# Questions at the interface of a PAP2 phosphatase minibinder

The target is a phosphatase PAP2 family protein from Bacillota bacterium.

Target sequence: MAAIRSSDEWLFRLLNTRFRCRLLDKISVWITHTGSAGFTIGITLASVLAGLYERRNYLVAGSRAFAALAGSSLVSHIVKRLVNRPRPIFRLDHIRTFNVPICAYSFPSGHTTASFAVGVSYALAFPAYSTLWLLWAALVGWSRIYVGVHYPSDVLAGGLVGTFFAYLSRQLIPGFF

Starting binder, 63 residues: DEPNMSPEEQKEYDERYLKLYLAMQAVRKKLIEAAKNGVDTPEFKELAAEFLKLNAESYALAQ

Modelled complex:
Amino acid sequence: MAAIRSSDEWLFRLLNTRFRCRLLDKISVWITHTGSAGFTIGITLASVLAGLYERRNYLVAGSRAFAALAGSSLVSHIVKRLVNRPRPIFRLDHIRTFNVPICAYSFPSGHTTASFAVGVSYALAFPAYSTLWLLWAALVGWSRIYVGVHYPSDVLAGGLVGTFFAYLSRQLIPGFF
Amino acid sequence: DEPNMSPEEQKEYDERYLKLYLAMQAVRKKLIEAAKNGVDTPEFKELAAEFLKLNAESYALAQ
Repeated sequence: MAAIRSSDEWLFRLLNTRFRCRLLDKISVWITHTGSAGFTIGITLASVLAGLYERRNYLVAGSRAFAALAGSSLVSHIVKRLVNRPRPIFRLDHIRTFNVPICAYSFPSGHTTASFAVGVSYALAFPAYSTLWLLWAALVGWSRIYVGVHYPSDVLAGGLVGTFFAYLSRQLIPGFF
Repeated sequence: DEPNMSPEEQKEYDERYLKLYLAMQAVRKKLIEAAKNGVDTPEFKELAAEFLKLNAESYALAQ
């Protein structure tokens, strides 16, 4: 327990304070907003709407991504209340902080969960663009550590939950609409 | 960005930064103690809101 906490804090400080520059400061703020509920819901709804008119594969992908978002959000909500973990900004001194909106719960990372639920769903639906989607999801996760609001373990757990629901929704929602 | 400031402006900046830093550390000490009862308590949420207000002021000062 103490060793895991020490490693989590050490890696957090490495990414938050040592591997930084003014360009990354600006990029991290923009990237982190792309993992928000509004942005991720917007992508999936746009995909569903596009699929209703012209591209059936967008309808399937969007439906699966939205289901993954919904399922992963429910699990994330339950886990947040069970783990009840304070964020780095409320516990650690001598860290860089940014002015981004947050709730009290640290574990797991909601932005990371959402970005992986969407990113993995689209990576599976459109393999030619998988690198783009997975890189985006990873950058959202990294940005949460960089801006000082999540531990690496919060991000890892969020990514796993999001990824799990992306695969689950693919299994449960048929591709023959 | 590092600001280009006169000696008087630099002194005022340093004083405001120190004041915010000390205030934030005081609230953080209370947050660490309050977190033992969970982050979903009214006490923790009130302290967290106070801390985030101070953090927003500190972030704005550094811009």

Every structure and every binding outcome described here is computed; none has been measured.

## The two helices around target F90

What happens when R28F/L31W/F44I changes two helix 1 residues and one helix 2 residue of the binder together?

Result: The triple replacement is predicted to be strongly damaging, so the starting design remains the parent sequence. There, binder R28 hydrogen-bonds through its side chain to the backbone of target I89 and L92, L31 packs against F90, and F44 touches P86, F90 and A104. The model finds no reliable placement for the new side chains. Phenylalanine cannot replace arginine's polar contacts, which may contribute, but the three changes cannot be separated.

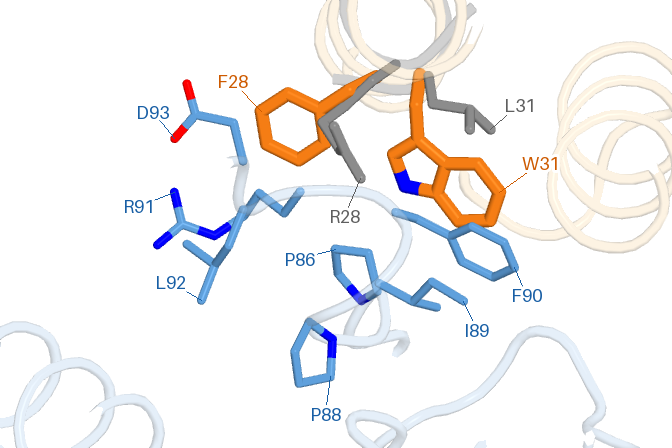
Close-up of R28F and L31W, with the variant laid onto the earlier design's pose: old side chains gray, new ones orange, and target residues P86, P88, I89, F90, R91, L92 and D93 blue. Dashes in these pictures mark polar contacts in a single prediction; the text follows the consensus of the predictions, so the two can differ.

Can the small A48, on binder helix 2, become the bulkier valine in A48V?

Result: Computed binding goes down, and alanine stays. In the parent sequence, A48 rests against target F90. With valine, the modelled position of the binder is no longer dependable, so its new contacts cannot be read. The added bulk may fit poorly in this version of the interface, though that is only an inference.

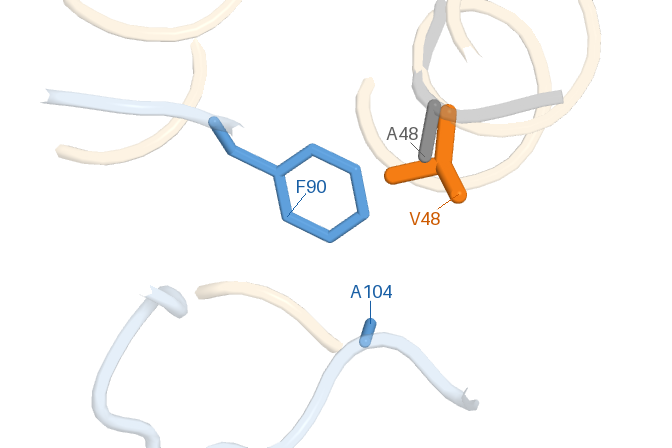
Close-up of A48V, with target residues F90 and A104 drawn.

What does a hydroxyl group add to the ring at position 51 of helix 2, in F51Y?

Result: The replacement is predicted to be beneficial, and Y51 enters the parent sequence. F51 packs on target I89 and F90; Y51 keeps both contacts and adds I102. The binder also shifts: I32 gains contact with D93, and L52 with C103 and A104, while R28 no longer packs on F90, R91 or L92. Tyrosine keeps the aromatic ring, which probably preserves the original packing, but the shift makes it hard to say which new contact matters most.

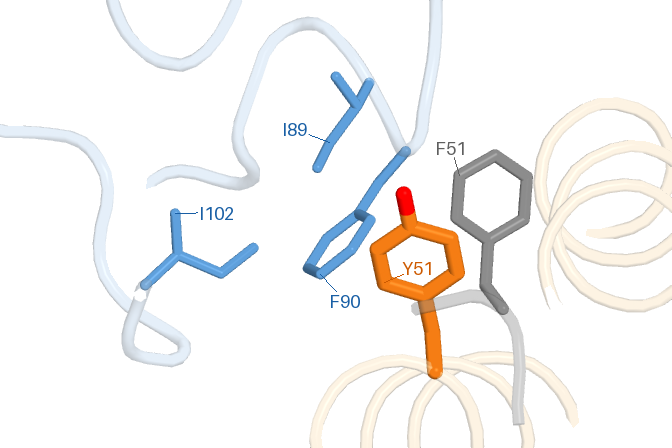
Close-up of F51Y, with target residues I89, F90 and I102 drawn.

## Helix 1, the loop and the N99 contacts

Does removing a negative charge from helix 1 matter in E15A?

Result: This one is predicted to be neutral, and E15 is kept. Neither glutamate nor alanine has a steady contact with the target. The charge at this position therefore seems to matter little to the modelled interface.

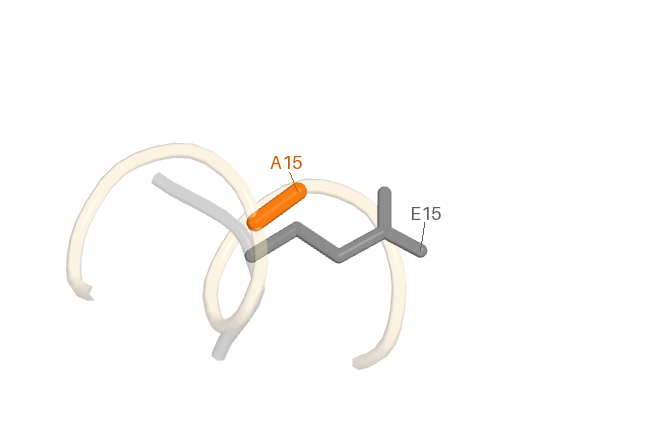
Close-up of E15A, where no target residue is close enough to be drawn.

How does the binder respond to R28D/V39Q/S58G, which alters helix 1, the loop and helix 2 at once?

Result: The combination scores far below the parent sequence, which is unchanged. Before the replacements, R28 hydrogen-bonds to the backbone of target I89 and L92 and packs on I89 and T97. V39 touches P86, and S58 hydrogen-bonds to N99 through both its backbone and its side chain. The variant has no trustworthy pose. Aspartate reverses arginine's charge and glycine lacks serine's hydroxyl, so either could hurt, but this round cannot divide the blame.

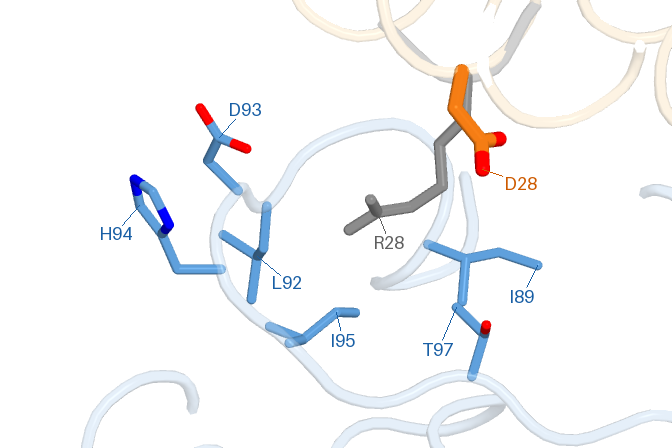
Close-up of R28D, with the variant laid onto the earlier design's pose and target residues I89, L92, D93, H94, I95 and T97 drawn.

What if L31A on helix 1 is combined with S58K/Y59L near the end of helix 2?

Result: Together they are predicted to destabilize the complex severely, and none is carried forward. L31 had packed on target F90. S58 had its two kinds of hydrogen bond to N99, while Y59 packed on H33, N99, V100 and P101 and also bonded to N99 through its backbone. No new arrangement is modelled with confidence. Alanine offers less surface than leucine, and leucine lacks tyrosine's ring; both losses are plausible causes, neither isolated.

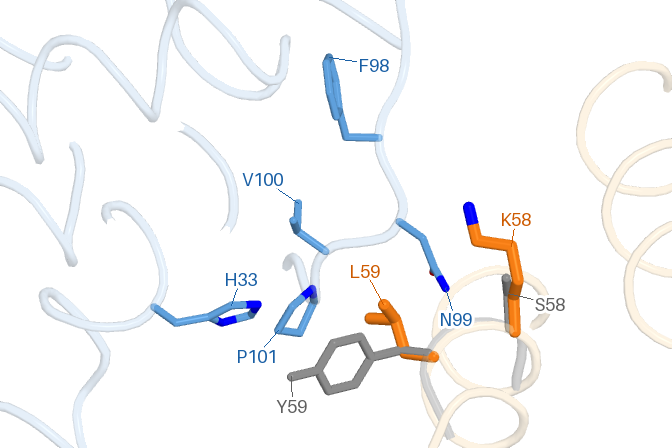
Close-up of Y59L and S58K, with the variant laid onto the earlier design's pose and target residues H33, F98, N99, V100 and P101 drawn.

Is a greasy side chain required at loop position 39, or will threonine do, as in V39T?

Result: Threonine is predicted to be tolerated, with binding about level, and the parent sequence keeps V39. Both side chains pack on target P86. They are similar in size, which likely explains why the swap makes so little difference.

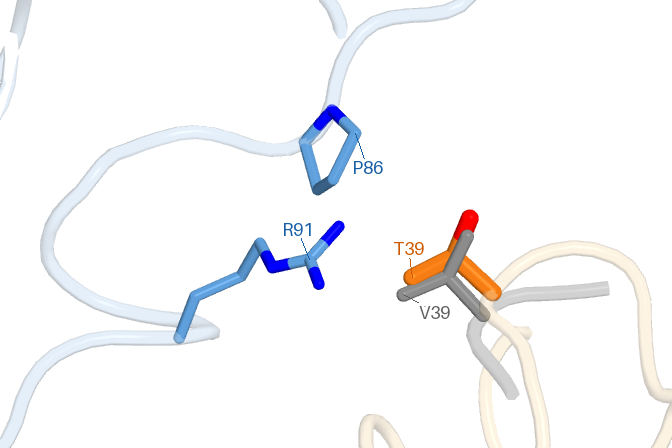
Close-up of V39T, with target residues P86 and R91 drawn.

## Helix 2 against the 100s loop, and R28 across from it

Can valine stand in for the polar N55 of helix 2, in N55V?

Result: The replacement is predicted to be highly deleterious, so N55 remains. Its side chain hydrogen-bonds to the backbone of target V100 and I102, and it also packs on I102. Valine's side chain cannot form hydrogen bonds, a likely reason for the drop. The model gives no reliable pose for the variant.

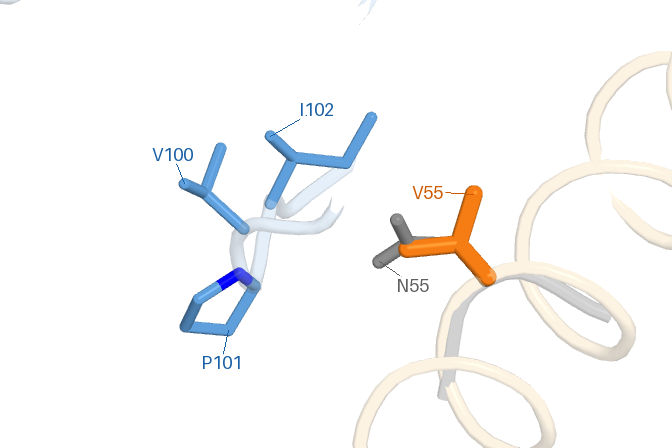
Close-up of N55V, with the variant laid onto the earlier design's pose and target residues V100, P101 and I102 drawn.

Will a shorter, uncharged polar residue serve at helix 1 position 28, in R28N?

Result: Computed binding goes down sharply, and the parent sequence keeps its arginine. R28 hydrogen-bonds to the backbone of target I89 and L92 while packing on I89 and T97. Asparagine is polar too, but smaller and neutral, so it probably cannot cover the same contacts. Here the replacement stands alone, so the loss belongs to position 28, even though the new pose is uncertain.

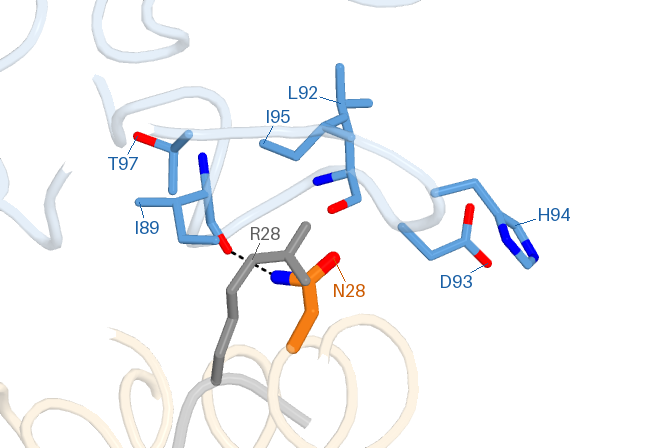
Close-up of R28N, with target residues I89, L92, D93, H94, I95 and T97 drawn.

Does position 51 need its aromatic ring, or is the aliphatic side chain of Y51V enough?

Result: Valine is predicted to be very damaging, and Y51 stays. The tyrosine packs on target I89, F90 and I102. Valine is much smaller and has no ring, so it likely leaves part of this surface uncovered. Its own contacts cannot be stated, because the binder's placement is unsettled.

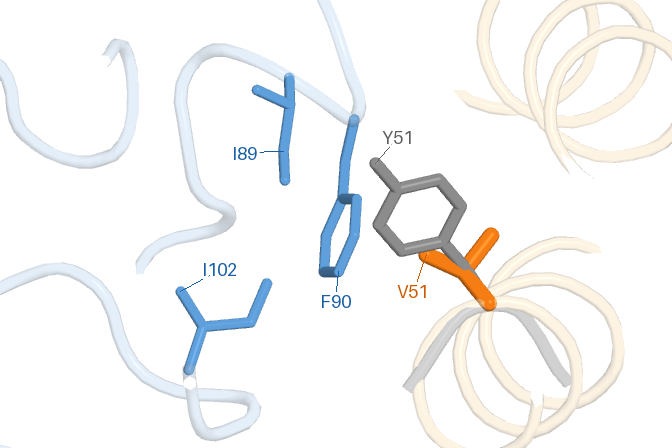
Close-up of Y51V, with the variant laid onto the earlier design's pose and target residues I89, F90 and I102 drawn.

What follows from R28Q/A48S/L52F, one replacement on helix 1 and two on helix 2?

Result: The trio scores far below the parent sequence and is dropped. R28 loses its charge, A48 had packed on target F90, and L52 had contacted F90, I102, C103 and A104. The modelled pose is too uncertain to show what replaces these contacts. Glutamine is shorter than arginine as well as neutral, which may matter, but the other two changes could share the responsibility.

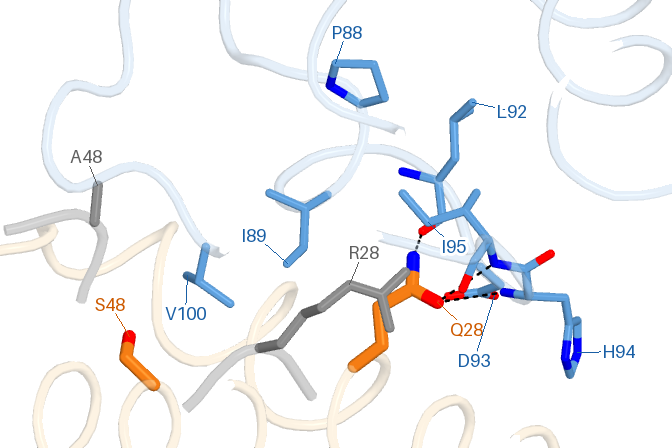
Close-up of R28Q and A48S, with target residues P88, I89, L92, D93, H94, I95 and V100 drawn.

How does Y17M/Y51R/L52Q fare, with one change on helix 1 and two neighbors on helix 2?

Result: The set is predicted to be deleterious, and the parent sequence is retained. M17 loses the hydrogen bond that Y17 made to target N99. R51 still packs on I89 and F90 but not I102, while Q52 keeps F90 and I102 but gives up C103 and A104. The pose shifts as well: Y21 gains a hydrogen bond to H94, and R28 now bonds to the backbone of R91 instead of I89 and L92. Placing charged and polar side chains on a largely greasy surface may be costly, but no single replacement can be held responsible.

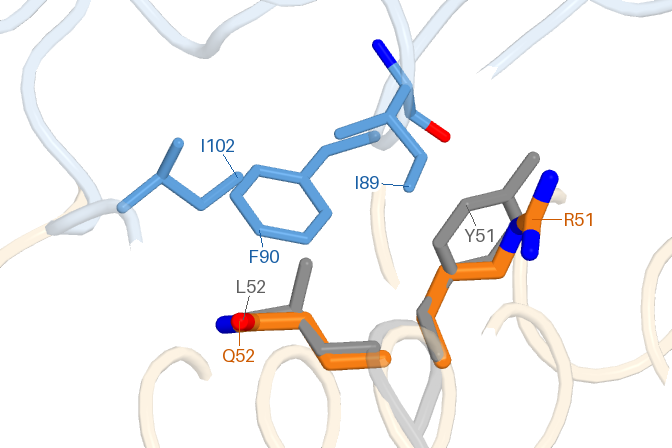
Close-up of L52Q and Y51R, with the old binder laid onto the new pose and target residues I89, F90 and I102 drawn.

## F44, the loop and the F90 side of helix 1

Can F44 on helix 2 be exchanged for the small, partly polar threonine of F44T?

Result: Predicted binding falls steeply, so F44 is kept. The phenylalanine packs on target P86 and F90. Threonine is smaller and lacks the ring, and probably fills this greasy site poorly. No dependable pose is available to show where it would sit.

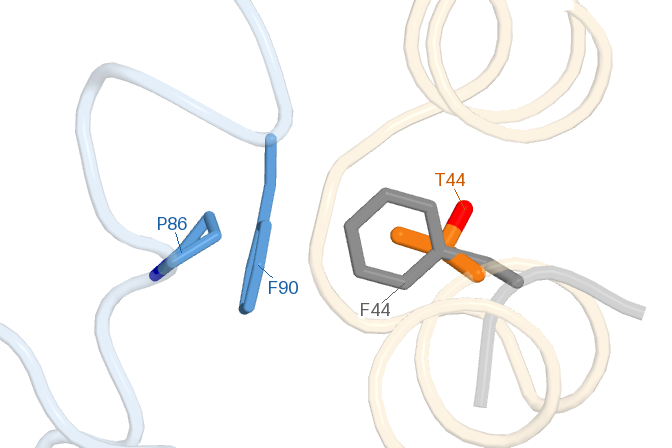
Close-up of F44T, with the variant laid onto the earlier design's pose and target residues P86 and F90 drawn.

What does E33A/V39T/A48V do, combining helix 1, loop and helix 2 changes?

Result: The combination is predicted to be advantageous, and all three replacements join the parent sequence. Position 33 has no steady target contact before or after. T39 still packs on target P86. V48 keeps A48's contact with F90 and adds A104, while L52 stops touching F90. V39T alone was neutral, whereas A48V alone was harmful when position 51 was still phenylalanine. The gain may therefore come from E33A, from the changed surroundings of V48, or from the combination; the contacts do not settle it.

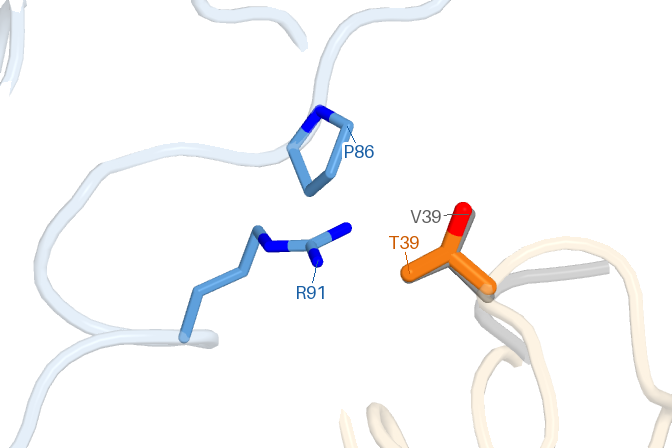
Close-up of V39T, with target residues P86 and R91 drawn.

Does shortening a greasy helix 1 side chain in I32V change anything?

Result: I32V is predicted to be neutral, and isoleucine stays. Both versions pack on target R91, L92 and D93. Elsewhere, Q25 gains a hydrogen bond to T97 and A35 touches R91, while V48 loses A104. Valine is only slightly smaller and equally greasy, which fits the level result.

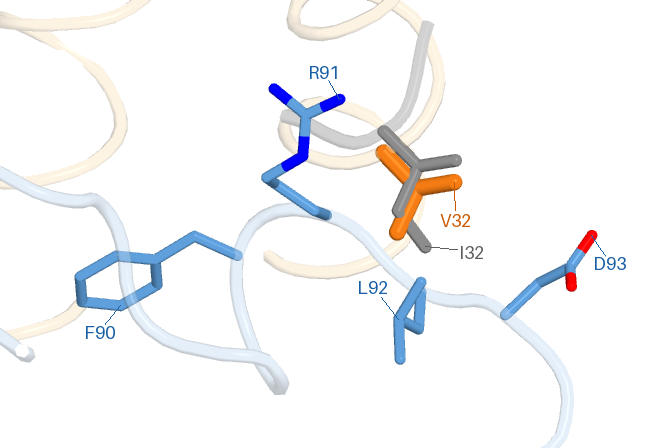
Close-up of I32V, with target residues F90, R91, L92 and D93 drawn.

Is the hydroxyl of Y59 needed near the end of helix 2, or will Y59F do?

Result: Phenylalanine scores level with tyrosine, so the parent sequence is left alone. F59 still packs on target H33, V100 and P101 and keeps the backbone hydrogen bond to N99; only the packing on N99 disappears. The retained ring probably does most of this side chain's work.

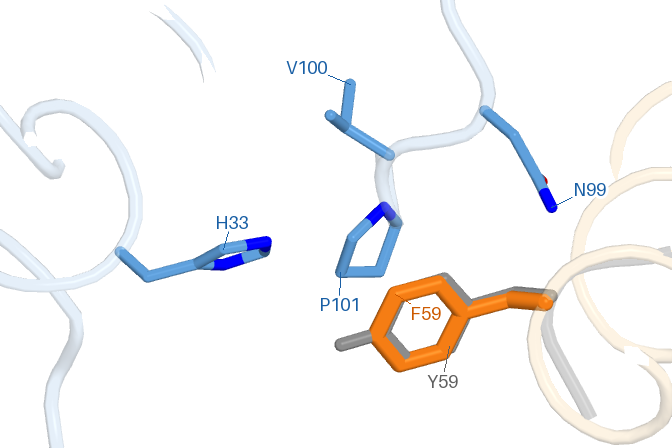
Close-up of Y59F, with target residues H33, N99, V100 and P101 drawn.

What happens when helix 1 leucine 31 gives way to threonine, in L31T?

Result: The replacement is predicted to stabilize the complex, and T31 enters the parent sequence. L31 only packed on target F90. T31 keeps that contact and adds a side-chain hydrogen bond to F90's backbone, which leucine cannot make and which plausibly explains the gain. Q25 also gains a hydrogen bond to T97, and I32 forms a backbone-to-backbone one with F90.

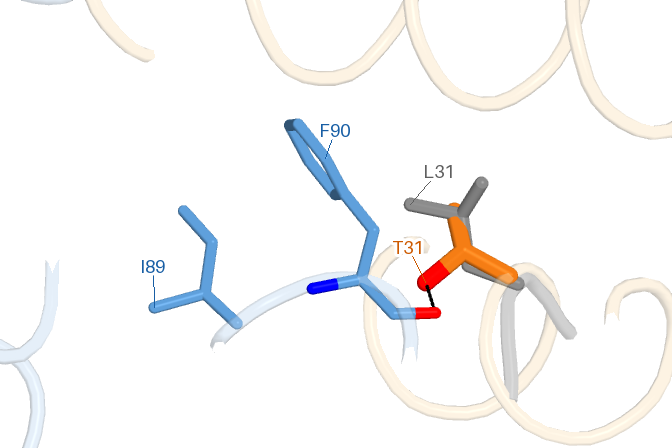
Close-up of L31T, with target residues I89 and F90 drawn.

## The whole interface

The best design overall is this last parent sequence, carrying L31T, E33A, V39T, A48V and F51Y. It is predicted to bind far better than the starting design, and its modelled interface is confident.

Final binder: DEPNMSPEEQKEYDERYLKLYLAMQAVRKKTIAAAKNGTDTPEFKELVAEYLKLNAESYALAQ

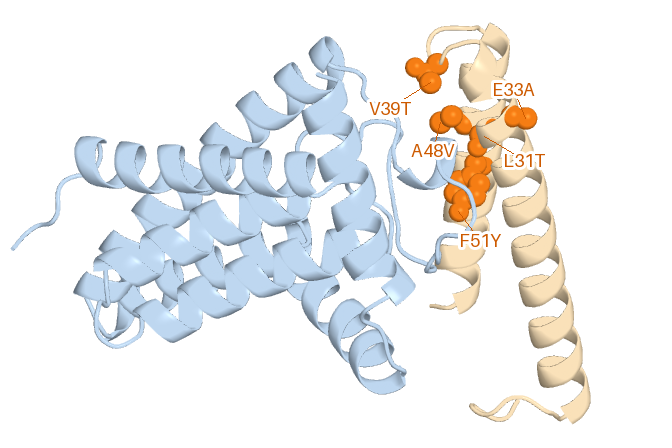
The whole final complex, with the target pale blue, the binder pale orange, and the side chains that differ from the start shown as orange spheres.

What does this target want from a binder? The predictions favor a greasy, partly aromatic surface around target F90, edged by side chains that hydrogen-bond to the target's exposed backbone.

On helix 1, they favor arginine at 28, reaching the backbone of I89 and L92. Asparagine alone is heavily penalized, and every set that removes this arginine also does badly. Position 31 favors threonine, which both packs on F90 and bonds to its backbone. Position 32 accepts isoleucine or valine.

On helix 2, position 44 favors phenylalanine against P86 and F90; threonine is a poor substitute. Position 51 favors an aromatic ring, tyrosine above phenylalanine, and valine is best avoided. N55 should keep its side-chain bonds to the backbone of V100 and I102. At 59, either tyrosine or phenylalanine serves beside H33, V100 and P101.

Other lessons are less certain. Leucine at 52 and serine at 58 make useful-looking contacts, but their replacements were only tried alongside others. Valine at 48 seems to depend on its surroundings, so it is worth testing in context. Loop position 39 accepts valine or threonine against P86, and E15, which has no steady contact, can change with little predicted effect.